Scientist: The starting design is an antibody Fv against the formate dehydrogenase delta subunit from Neptunomonas.

The target sequence is: MSHSQLDQLIIMANQIADNNHLDTDAESVEFIATHIKKFWARSMKEELIAYAKEGGDKLNVLATQAVMVLSEQYTSRST

The starting Fv is: VH: QITLKESGPTLVKPTQTLTLTCTFSGFSLSTKDLYVSWIRQPPGKALEWLALIHSIDGKINNPSLKSRLTVTKDTSKNQVVLTMTNMDPVDTATYYCARGSLQTAYAYWGQGTLVTVSS VL: DIQMTQSPSSLSTSVGDRVTITCRASQGIDTSLAWYQQKPGKAPKLLIYEASTLYSGVASRFSGSGSGTDFTFTISSLQPEDVATYFCQQPNDGEYTFGQGTKLEIK

Computed backbone of the complex, before any changes:
Amino acid sequence: MSHSQLDQLIIMANQIADNNHLDTDAESVEFIATHIKKFWARSMKEELIAYAKEGGDKLNVLATQAVMVLSEQYTSRST
Amino acid sequence: QITLKESGPTLVKPTQTLTLTCTFSGFSLSTKDLYVSWIRQPPGKALEWLALIHSIDGKINNPSLKSRLTVTKDTSKNQVVLTMTNMDPVDTATYYCARGSLQTAYAYWGQGTLVTVSS
Amino acid sequence: DIQMTQSPSSLSTSVGDRVTITCRASQGIDTSLAWYQQKPGKAPKLLIYEASTLYSGVASRFSGSGSGTDFTFTISSLQPEDVATYFCQQPNDGEYTFGQGTKLEIK
């Protein structure tokens, strides 16, 4: 019965990535990361970042790259 | 020219449902980096963000009001609609719709509409 | 959620003076902070976004600085038309919170 919030976050991140291909992968990654940074609750971002760091095998390529950009932003700013 | 305008009732009785429409021109919510938000301001008090809607993955409500708020869009009419249930006198405020972008904050605002909640 | 606390709540000063308003976030928000000006009966006007970037068409006497939790808004030389209430706002984490405002008057 408990479908994890994590499963929903993975689906959402992949959908954002699939629907937002820009001129370059770098531009796409930055767009996806910025969208998640601004619109997702902090706990949702932290959960998705933890998943990606542990392998993140259900995330597609662009979503994985965007989540790692987020991870770097949160890690460097907290120091 | 980018414009937004709020429309709807200015007087609502306690417990009633408020429905406000934001009609905008000069842009489309099909544009990926734009979003429209509802923001209110009680007389003499701080601005309070209520909800937003964007083209990508729908809508986000202020968690403190989550169960009371519904936001929808009609991209073909350039409209965003806010519905807020169970109105109370503390909800008396000027209600704004505003456009933001991922790169900036809210650069474009409607003129606002005062909604009074009283018996 | 992230709370934004401004100080002072009101300020009265003279034309030509330097004005400083601060905003403090209850949690780190990097540089994701905007400043708005609001005149009575009007909607807010965006002045600064990302802590320090001046919005297009905004006078250069306005500036912002800071990162993390402590942010500063400055008017280098106060003009008569700057009488207004000023708000900070953070647009992250799906919690678009505003400061309570600083009312600026000219004495």
């Amino acid at each position: 019965m408990s479908h994890s919030q994590l499963d929903q976050l993975i689906i959402m991140a992949n959908q954002i990535a699939d629907n937002n291909h820009l001129d370059t992968d770098a531009e796409s990654v930055e767009f996806i990361a910025t969208h998640i940074k601004k619109f997702w609750a902090r706990s949702m971002k932290e959960e998705l970042i933890a998943y990606a760091k542990e392998g993140g095998d259900k995330l597609n390529v662009l979503a994985t790259q965007a989540v790692m950009v987020l991870s770097e932003q949160y890690t460097s700013r907290s120091t | 020219q980018i414009t937004l305008k709020e429309s709807g009732p200015t007087l609502v009785k306690p417990t009633q449902t408020l429905t406000l429409t934001c009609t905008f021109s000069g842009f489309s919510l099909s544009t990926k980096d734009l979003y429209v938000s509802w923001i209110r301001q009680p007389p003499g008090k701080a601005l309070e963000w209520l909800a937003l809607i964007h083209s990508i993955d729908g809508k986000i409500n202020n968690p403190s009001l989550k169960s009371r708020l519904t936001v929808t869009k009609d991209t073909s009419k350039n409209q965003v609609v806010l519905t807020m249930t169970n109105m109370d006198p503390v909800d008396t405020a000027t209600y704004y719709c505003a456009r933001g972008s991922l790169q900036t904050a809210y650069a474009y605002w409607g003129q606002g509409t005062l909604v009074t909640v009283s018996s | 959620d992230i709370q934004m606390t401004q100080s002072p709540s009101s300020l009265s000063t003279s034309v030509g003076d330097r004005v400083t308003i601060t905003c403090r976030a209850s949690q780190g928000i990097d540089t994701s902070l905007a400043w708005y000006q609001q005149k009575p009966g009007k909607a807010p006007k965006l002045l600064i976004y990302e802590a320090s970037t001046l919005y297009s068409g905004v006078a250069s006497r306005f500036s912002g600085s800071g990162s993390g939790t402590d942010f500063t808004f400055t008017i280098s030389s106060l003009q008569p038309e700057d009488v207004a209430t000023y708000f900070c706002q953070q647009p992250n984490d799906g919690e678009y919170t505003f400061g309570q405002g600083t009312k600026l008057e000219i004495k």

How does it sit?

Colleague: All structures and binding outcomes here are predictions from a modelled interface, not measurements. Numbering is sequential along each chain.

Heavy-chain Tyr35, Leu52, His54, Ile60 and Leu102 gather around target Phe39, as does light-chain Tyr96. The light chain also faces a basic patch, where its Asp30 pairs with target Lys37 and Arg77, and its Asp93 with target Lys45.

Scientist: What do light-chain p.Asn92Asp and p.Asp93Ser do?

Colleague: The variant ranks lower than the start. In CDR-L3, Asn92 only grazes the target, whereas Asp93 also hydrogen-bonds to target Tyr74. Serine cannot keep the salt bridge, which may matter, but there is no reliable pose to inspect.

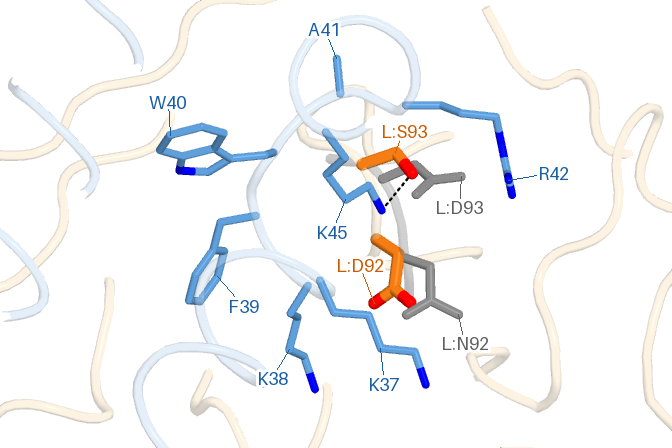
Light-chain p.Asn92Asp and p.Asp93Ser near target Lys37, Arg42 and Lys45, with old side chains gray, new ones orange and target residues blue. Dashes in these pictures mark polar contacts in a single prediction; the discussion ignores those that don't recur across predictions.

Scientist: And light-chain p.Glu50Ile with p.Asn92Gly?

Colleague: This scores below the start. Both original residues lightly touch target Lys38, so removing the CDR-L2 acid could cost some attraction. The variant's placement is too uncertain to confirm that.

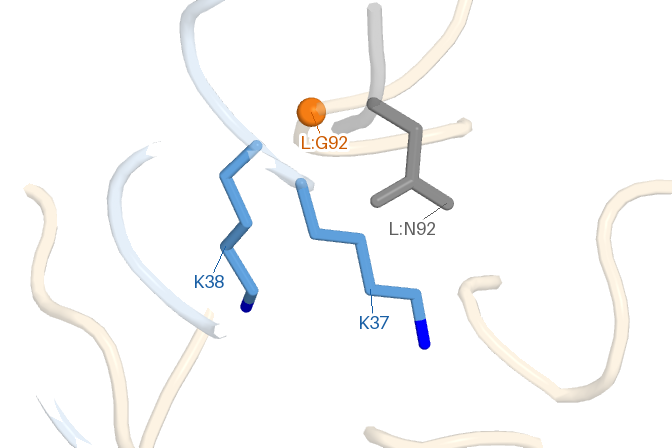
Light-chain p.Asn92Gly, overlaid on the earlier pose beside target Lys37 and Lys38.

Scientist: What about light-chain p.Asp30Lys and p.Asn92His?

Colleague: They are predicted to weaken binding. No dependable pose emerges, but lysine puts a positive charge where CDR-L1 Asp30 pairs with target Lys37 and Arg77, making repulsion plausible.

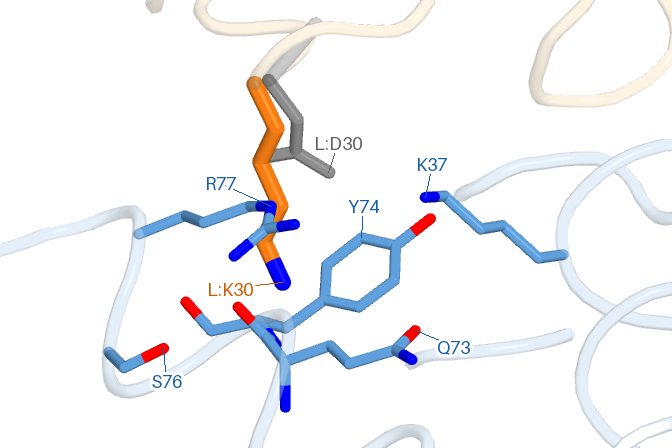
Light-chain p.Asp30Lys, overlaid on the earlier pose near target Lys37 and Arg77.

Scientist: How do light-chain p.Asp93Thr and p.Tyr96Arg fare?

Colleague: They rank far lower than the start. The mutations remove both the acid facing target Lys45 and a ring resting on target Phe39. Where the replacements sit is unresolved.

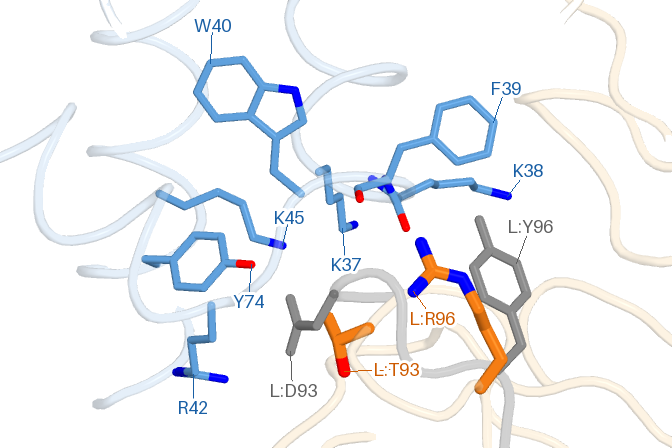
Light-chain p.Asp93Thr and p.Tyr96Arg, overlaid on the earlier pose near target Lys38, Phe39 and Lys45.

Scientist: And light-chain p.Pro91Asp with p.Tyr96Arg?

Colleague: This ranks far higher and becomes the working design. Pro91 hardly reaches target Lys38, while Asp91 packs against it and forms a salt bridge. Arg96 keeps the hydrogen bond to that lysine's backbone but gives up packing on target Phe39, and light-chain Asp30 loses target Arg77. The new charge pair is a likely contributor, though neither mutation appears alone.

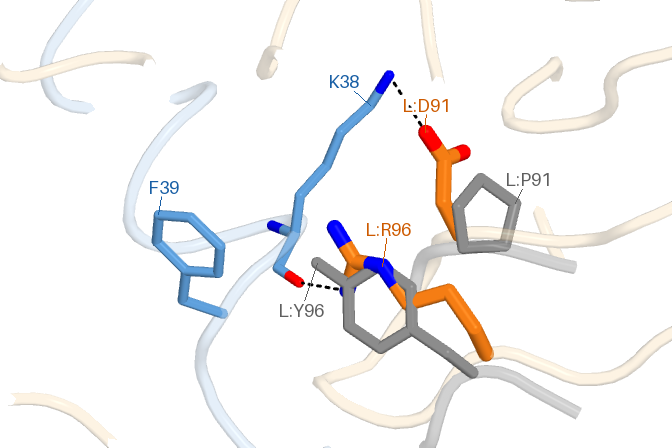
Light-chain p.Pro91Asp and p.Tyr96Arg beside target Lys38 and Phe39.

Scientist: From there, what about light-chain p.Gly28Tyr and p.Asp93Ser?

Colleague: The modelled interaction gets weaker. Tyr28 reaches target Gln73 and Arg77 but loses glycine's backbone hydrogen bond to target Arg42. Ser93 gives up salt bridges to target Arg42 and Lys45, and the new contacts apparently do not compensate.

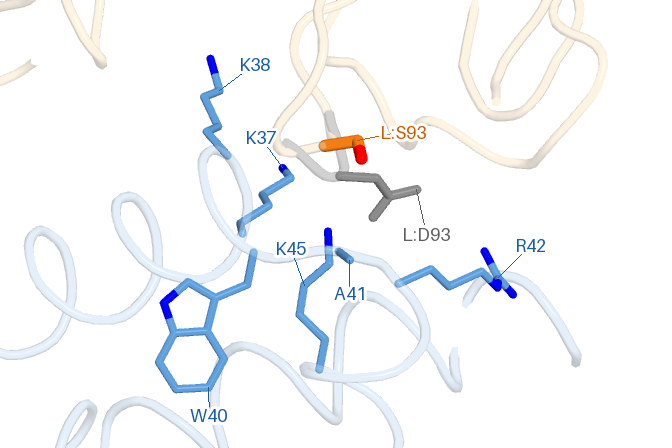
Light-chain p.Asp93Ser near target Lys37, Arg42 and Lys45.

Scientist: What happens with heavy-chain p.Lys32His and light-chain p.Ser32Tyr?

Colleague: The variant scores far below the working design. Heavy-chain Lys32 hydrogen-bonds to the backbone of target Asn19, and light-chain Ser32 skims target Lys37 and Lys38. Histidine might lack reach, or tyrosine might crowd the interface, but no trustworthy pose settles it.

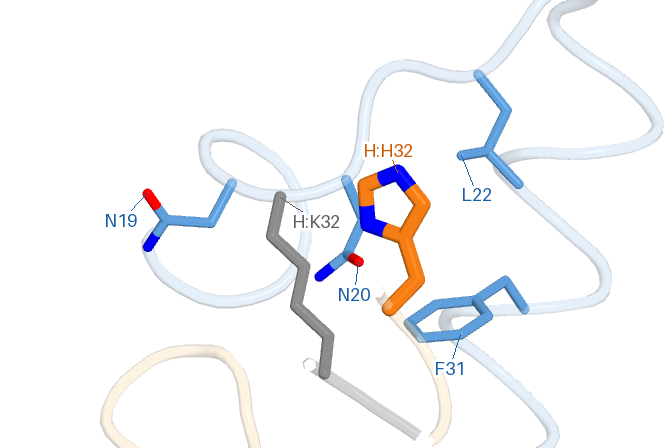
Heavy-chain p.Lys32His near target Asn19, Asn20 and Phe31.

Scientist: And heavy-chain p.Asp33Gly with p.Ser55Tyr?

Colleague: These are predicted to strengthen binding, and both carry forward. In CDR-H2, Ser55 has no lasting contact, whereas Tyr55 hydrogen-bonds to target Asn20 and His35 and packs against them and Phe31. A ring bearing a hydroxyl suits this partly aromatic, partly polar surface. Gly33 largely gives up aspartate's contact with target Phe31.

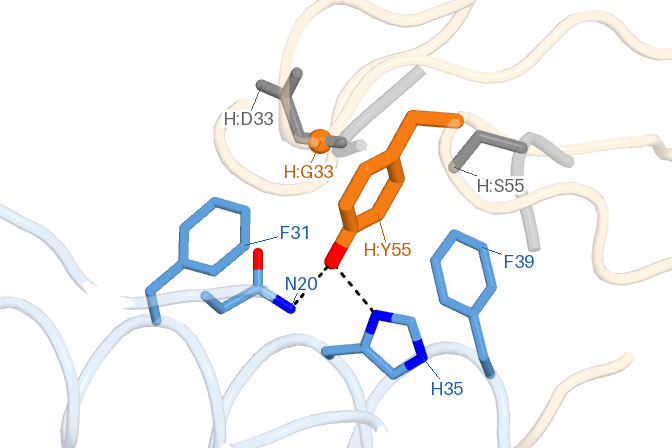
Heavy-chain p.Asp33Gly and p.Ser55Tyr with target Asn20, Phe31 and His35.

Scientist: How about heavy-chain p.Ile56Met and light-chain p.Asn92Asp?

Colleague: The variant is superior by the score and becomes the working design. Flexible Met56 lies against target Ile16 and Asn19, replacing isoleucine's contact with His35. Asp92 keeps a backbone hydrogen bond to target Lys45, adding a salt bridge to target Arg42 and a hydrogen bond to Tyr74. Light-chain Asp93 loses its salt bridges, so its neighbour seems to take over part of its role.

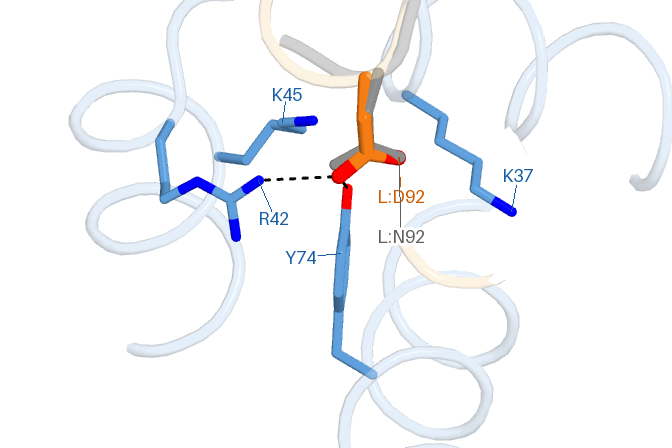
Light-chain p.Asn92Asp among target Arg42, Lys45 and Tyr74.

Scientist: What do heavy-chain p.Gly33Tyr and light-chain p.Gly28Ser give?

Colleague: They rank lower. Tyr33 rests on target Phe31, and Ser28 retains the backbone hydrogen bond to target Arg42, so the contacts do not explain the drop.

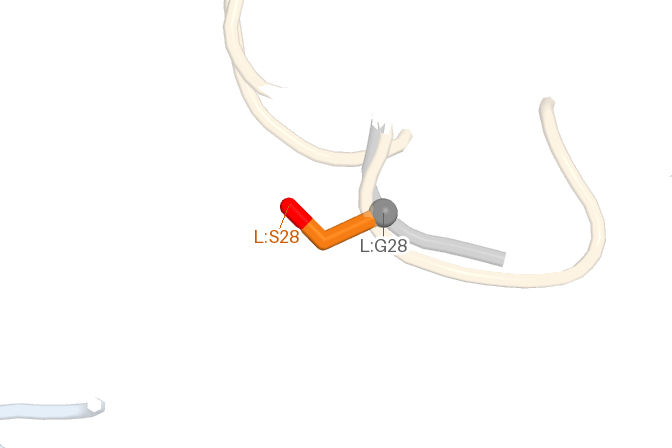
Light-chain p.Gly28Ser, with no target residue close enough to draw.

Scientist: And heavy-chain p.Gly33Leu with p.Leu52Ile?

Colleague: That pair is inferior by the score. Ile52 still meets target Phe39, and Leu33 gains packing on target Phe31. However, heavy-chain Leu102 loses that ring, and heavy-chain Tyr55 stops packing against target Asn20. The added bulk may disturb its neighbours.

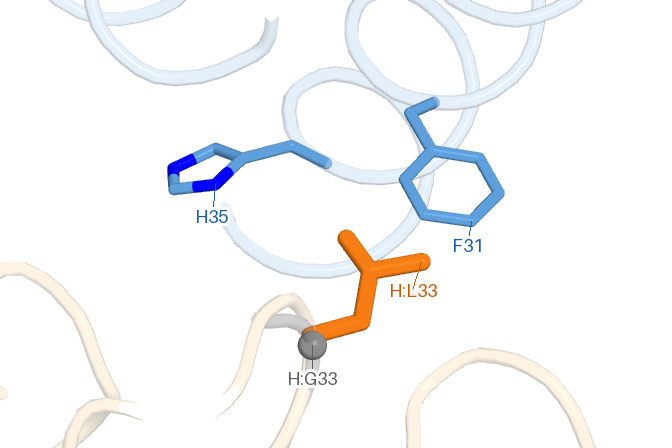
Heavy-chain p.Gly33Leu beside target Phe31 and His35.

Scientist: What about heavy-chain p.Lys32Tyr and light-chain p.Ile29Tyr?

Colleague: Binding is predicted to weaken. Tyr32 preserves lysine's contacts, and Tyr29 gains target Arg77. But target Arg42 loses its hydrogen bond to light-chain Gly28 and its salt bridge to light-chain Asp92, perhaps outweighing the contacts that light-chain Asp93 regains.

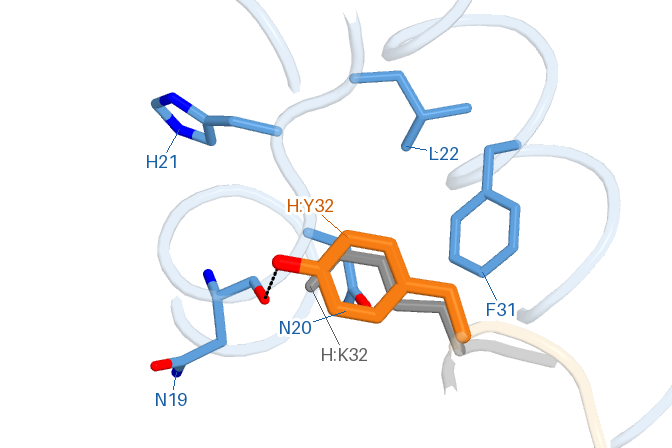
Heavy-chain p.Lys32Tyr near target Asn19, Asn20, Leu22 and Phe31.

Scientist: How do light-chain p.Asp91Gly and p.Gly94Thr compare?

Colleague: They score below the working design. Gly91 forfeits the salt bridge to target Lys38, while Thr94 trades a backbone hydrogen bond with target Trp40 for packing on Trp40 and Ala41. Either loss could be responsible.

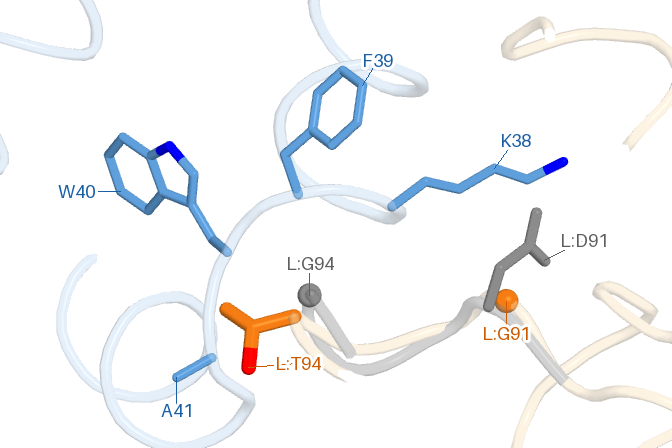
Light-chain p.Asp91Gly and p.Gly94Thr with target Lys38, Trp40 and Ala41.

Scientist: And heavy-chain p.Tyr55Met with light-chain p.Asp93Thr?

Colleague: The modelled interaction gets weaker. Met55 holds none of tyrosine's hydrogen bonds or packing. Light-chain position 93 only brushes the target before and after, which points toward the lost tyrosine without proving it.

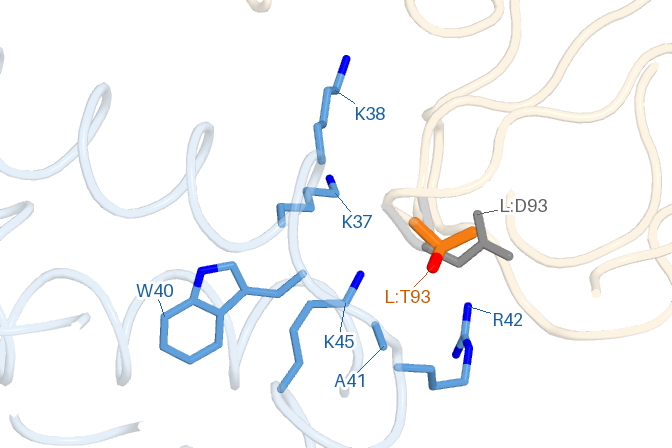
Light-chain p.Asp93Thr near target Lys37, Arg42 and Lys45.

Scientist: What comes of light-chain p.Asp30Val and p.Arg96Trp?

Colleague: The variant ranks about level, so the working design stays. Val30 loses the salt bridge to target Lys37 but packs against it, Gln73 and Tyr74. Trp96 keeps the hydrogen bond to target Lys38's backbone and adds packing there and on Phe39. These gains may offset the lost polar contacts.

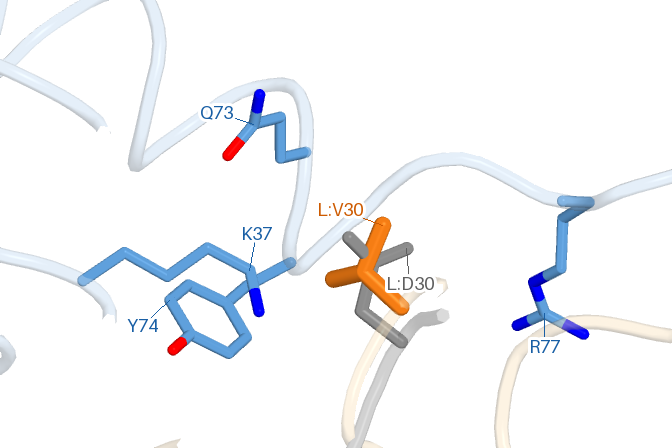
Light-chain p.Asp30Val beside target Lys37, Gln73 and Tyr74.

Scientist: And heavy-chain p.Gly33Pro with p.Ile60Thr?

Colleague: This ranks lower. Pro33 contacts target Phe31 as heavy-chain Leu102 loses it, and heavy-chain Tyr55 lets go of target Asn20. The smaller, polar Thr60 scarcely reaches target Phe39, so both mutations may erode the packing.

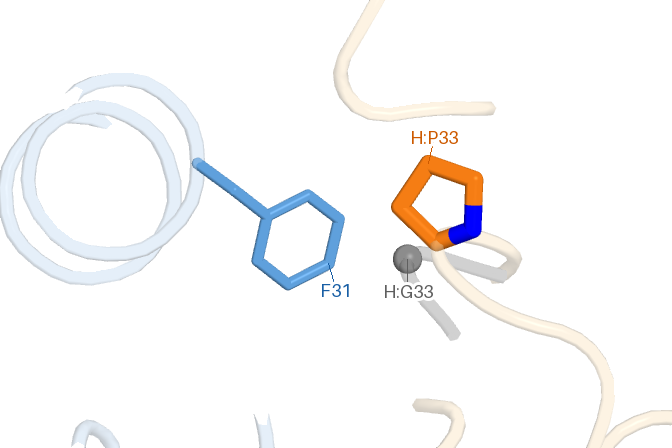
Heavy-chain p.Gly33Pro beside target Phe31.

Scientist: Which design ranks highest overall?

Colleague: The one carrying heavy-chain p.Asp33Gly, p.Ser55Tyr and p.Ile56Met with light-chain p.Pro91Asp, p.Asn92Asp and p.Tyr96Arg. It scores far above the start, with a confidently modelled interface.

Its sequence is: VH: QITLKESGPTLVKPTQTLTLTCTFSGFSLSTKGLYVSWIRQPPGKALEWLALIHYMDGKINNPSLKSRLTVTKDTSKNQVVLTMTNMDPVDTATYYCARGSLQTAYAYWGQGTLVTVSS VL: DIQMTQSPSSLSTSVGDRVTITCRASQGIDTSLAWYQQKPGKAPKLLIYEASTLYSGVASRFSGSGSGTDFTFTISSLQPEDVATYFCQQDDDGERTFGQGTKLEIK

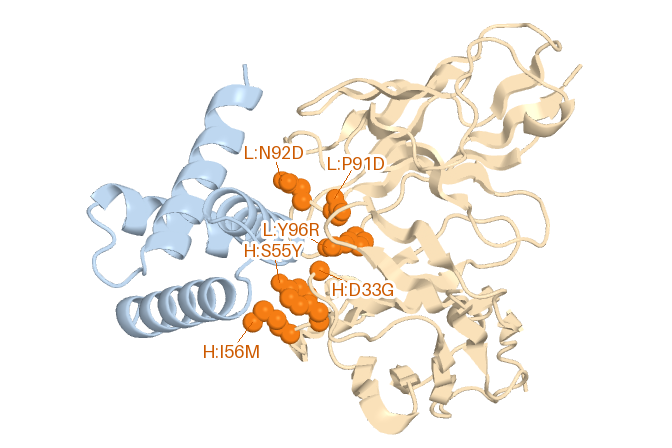
The whole final complex, with the target pale blue, the binder pale orange and side chains that differ from the start as orange spheres.

Scientist: So what does this target want from a binder?

Colleague: The predictions favor hydrophobic and aromatic packing around target Phe31 and Phe39, supplied by heavy-chain Tyr35, Leu52, Ile60 and Leu102. Alongside, they favor a hydrogen-bonding ring at heavy-chain 55, with long side chains at heavy-chain 32 and 56 reaching target Asn19. For the basic patch, they favor acids at light-chain 91 and 92, facing target Lys38 and Arg42. Light-chain 96 can bond to target Lys38's backbone as tyrosine, arginine or tryptophan.

Because the mutations come in pairs, single-position lessons remain inferences. The predictions lean toward keeping glycine at heavy-chain 33 and light-chain 28 and 94. They disfavor lysine at light-chain 30, removing acids without compensating packing, and bulk that gains a contact by displacing established ones.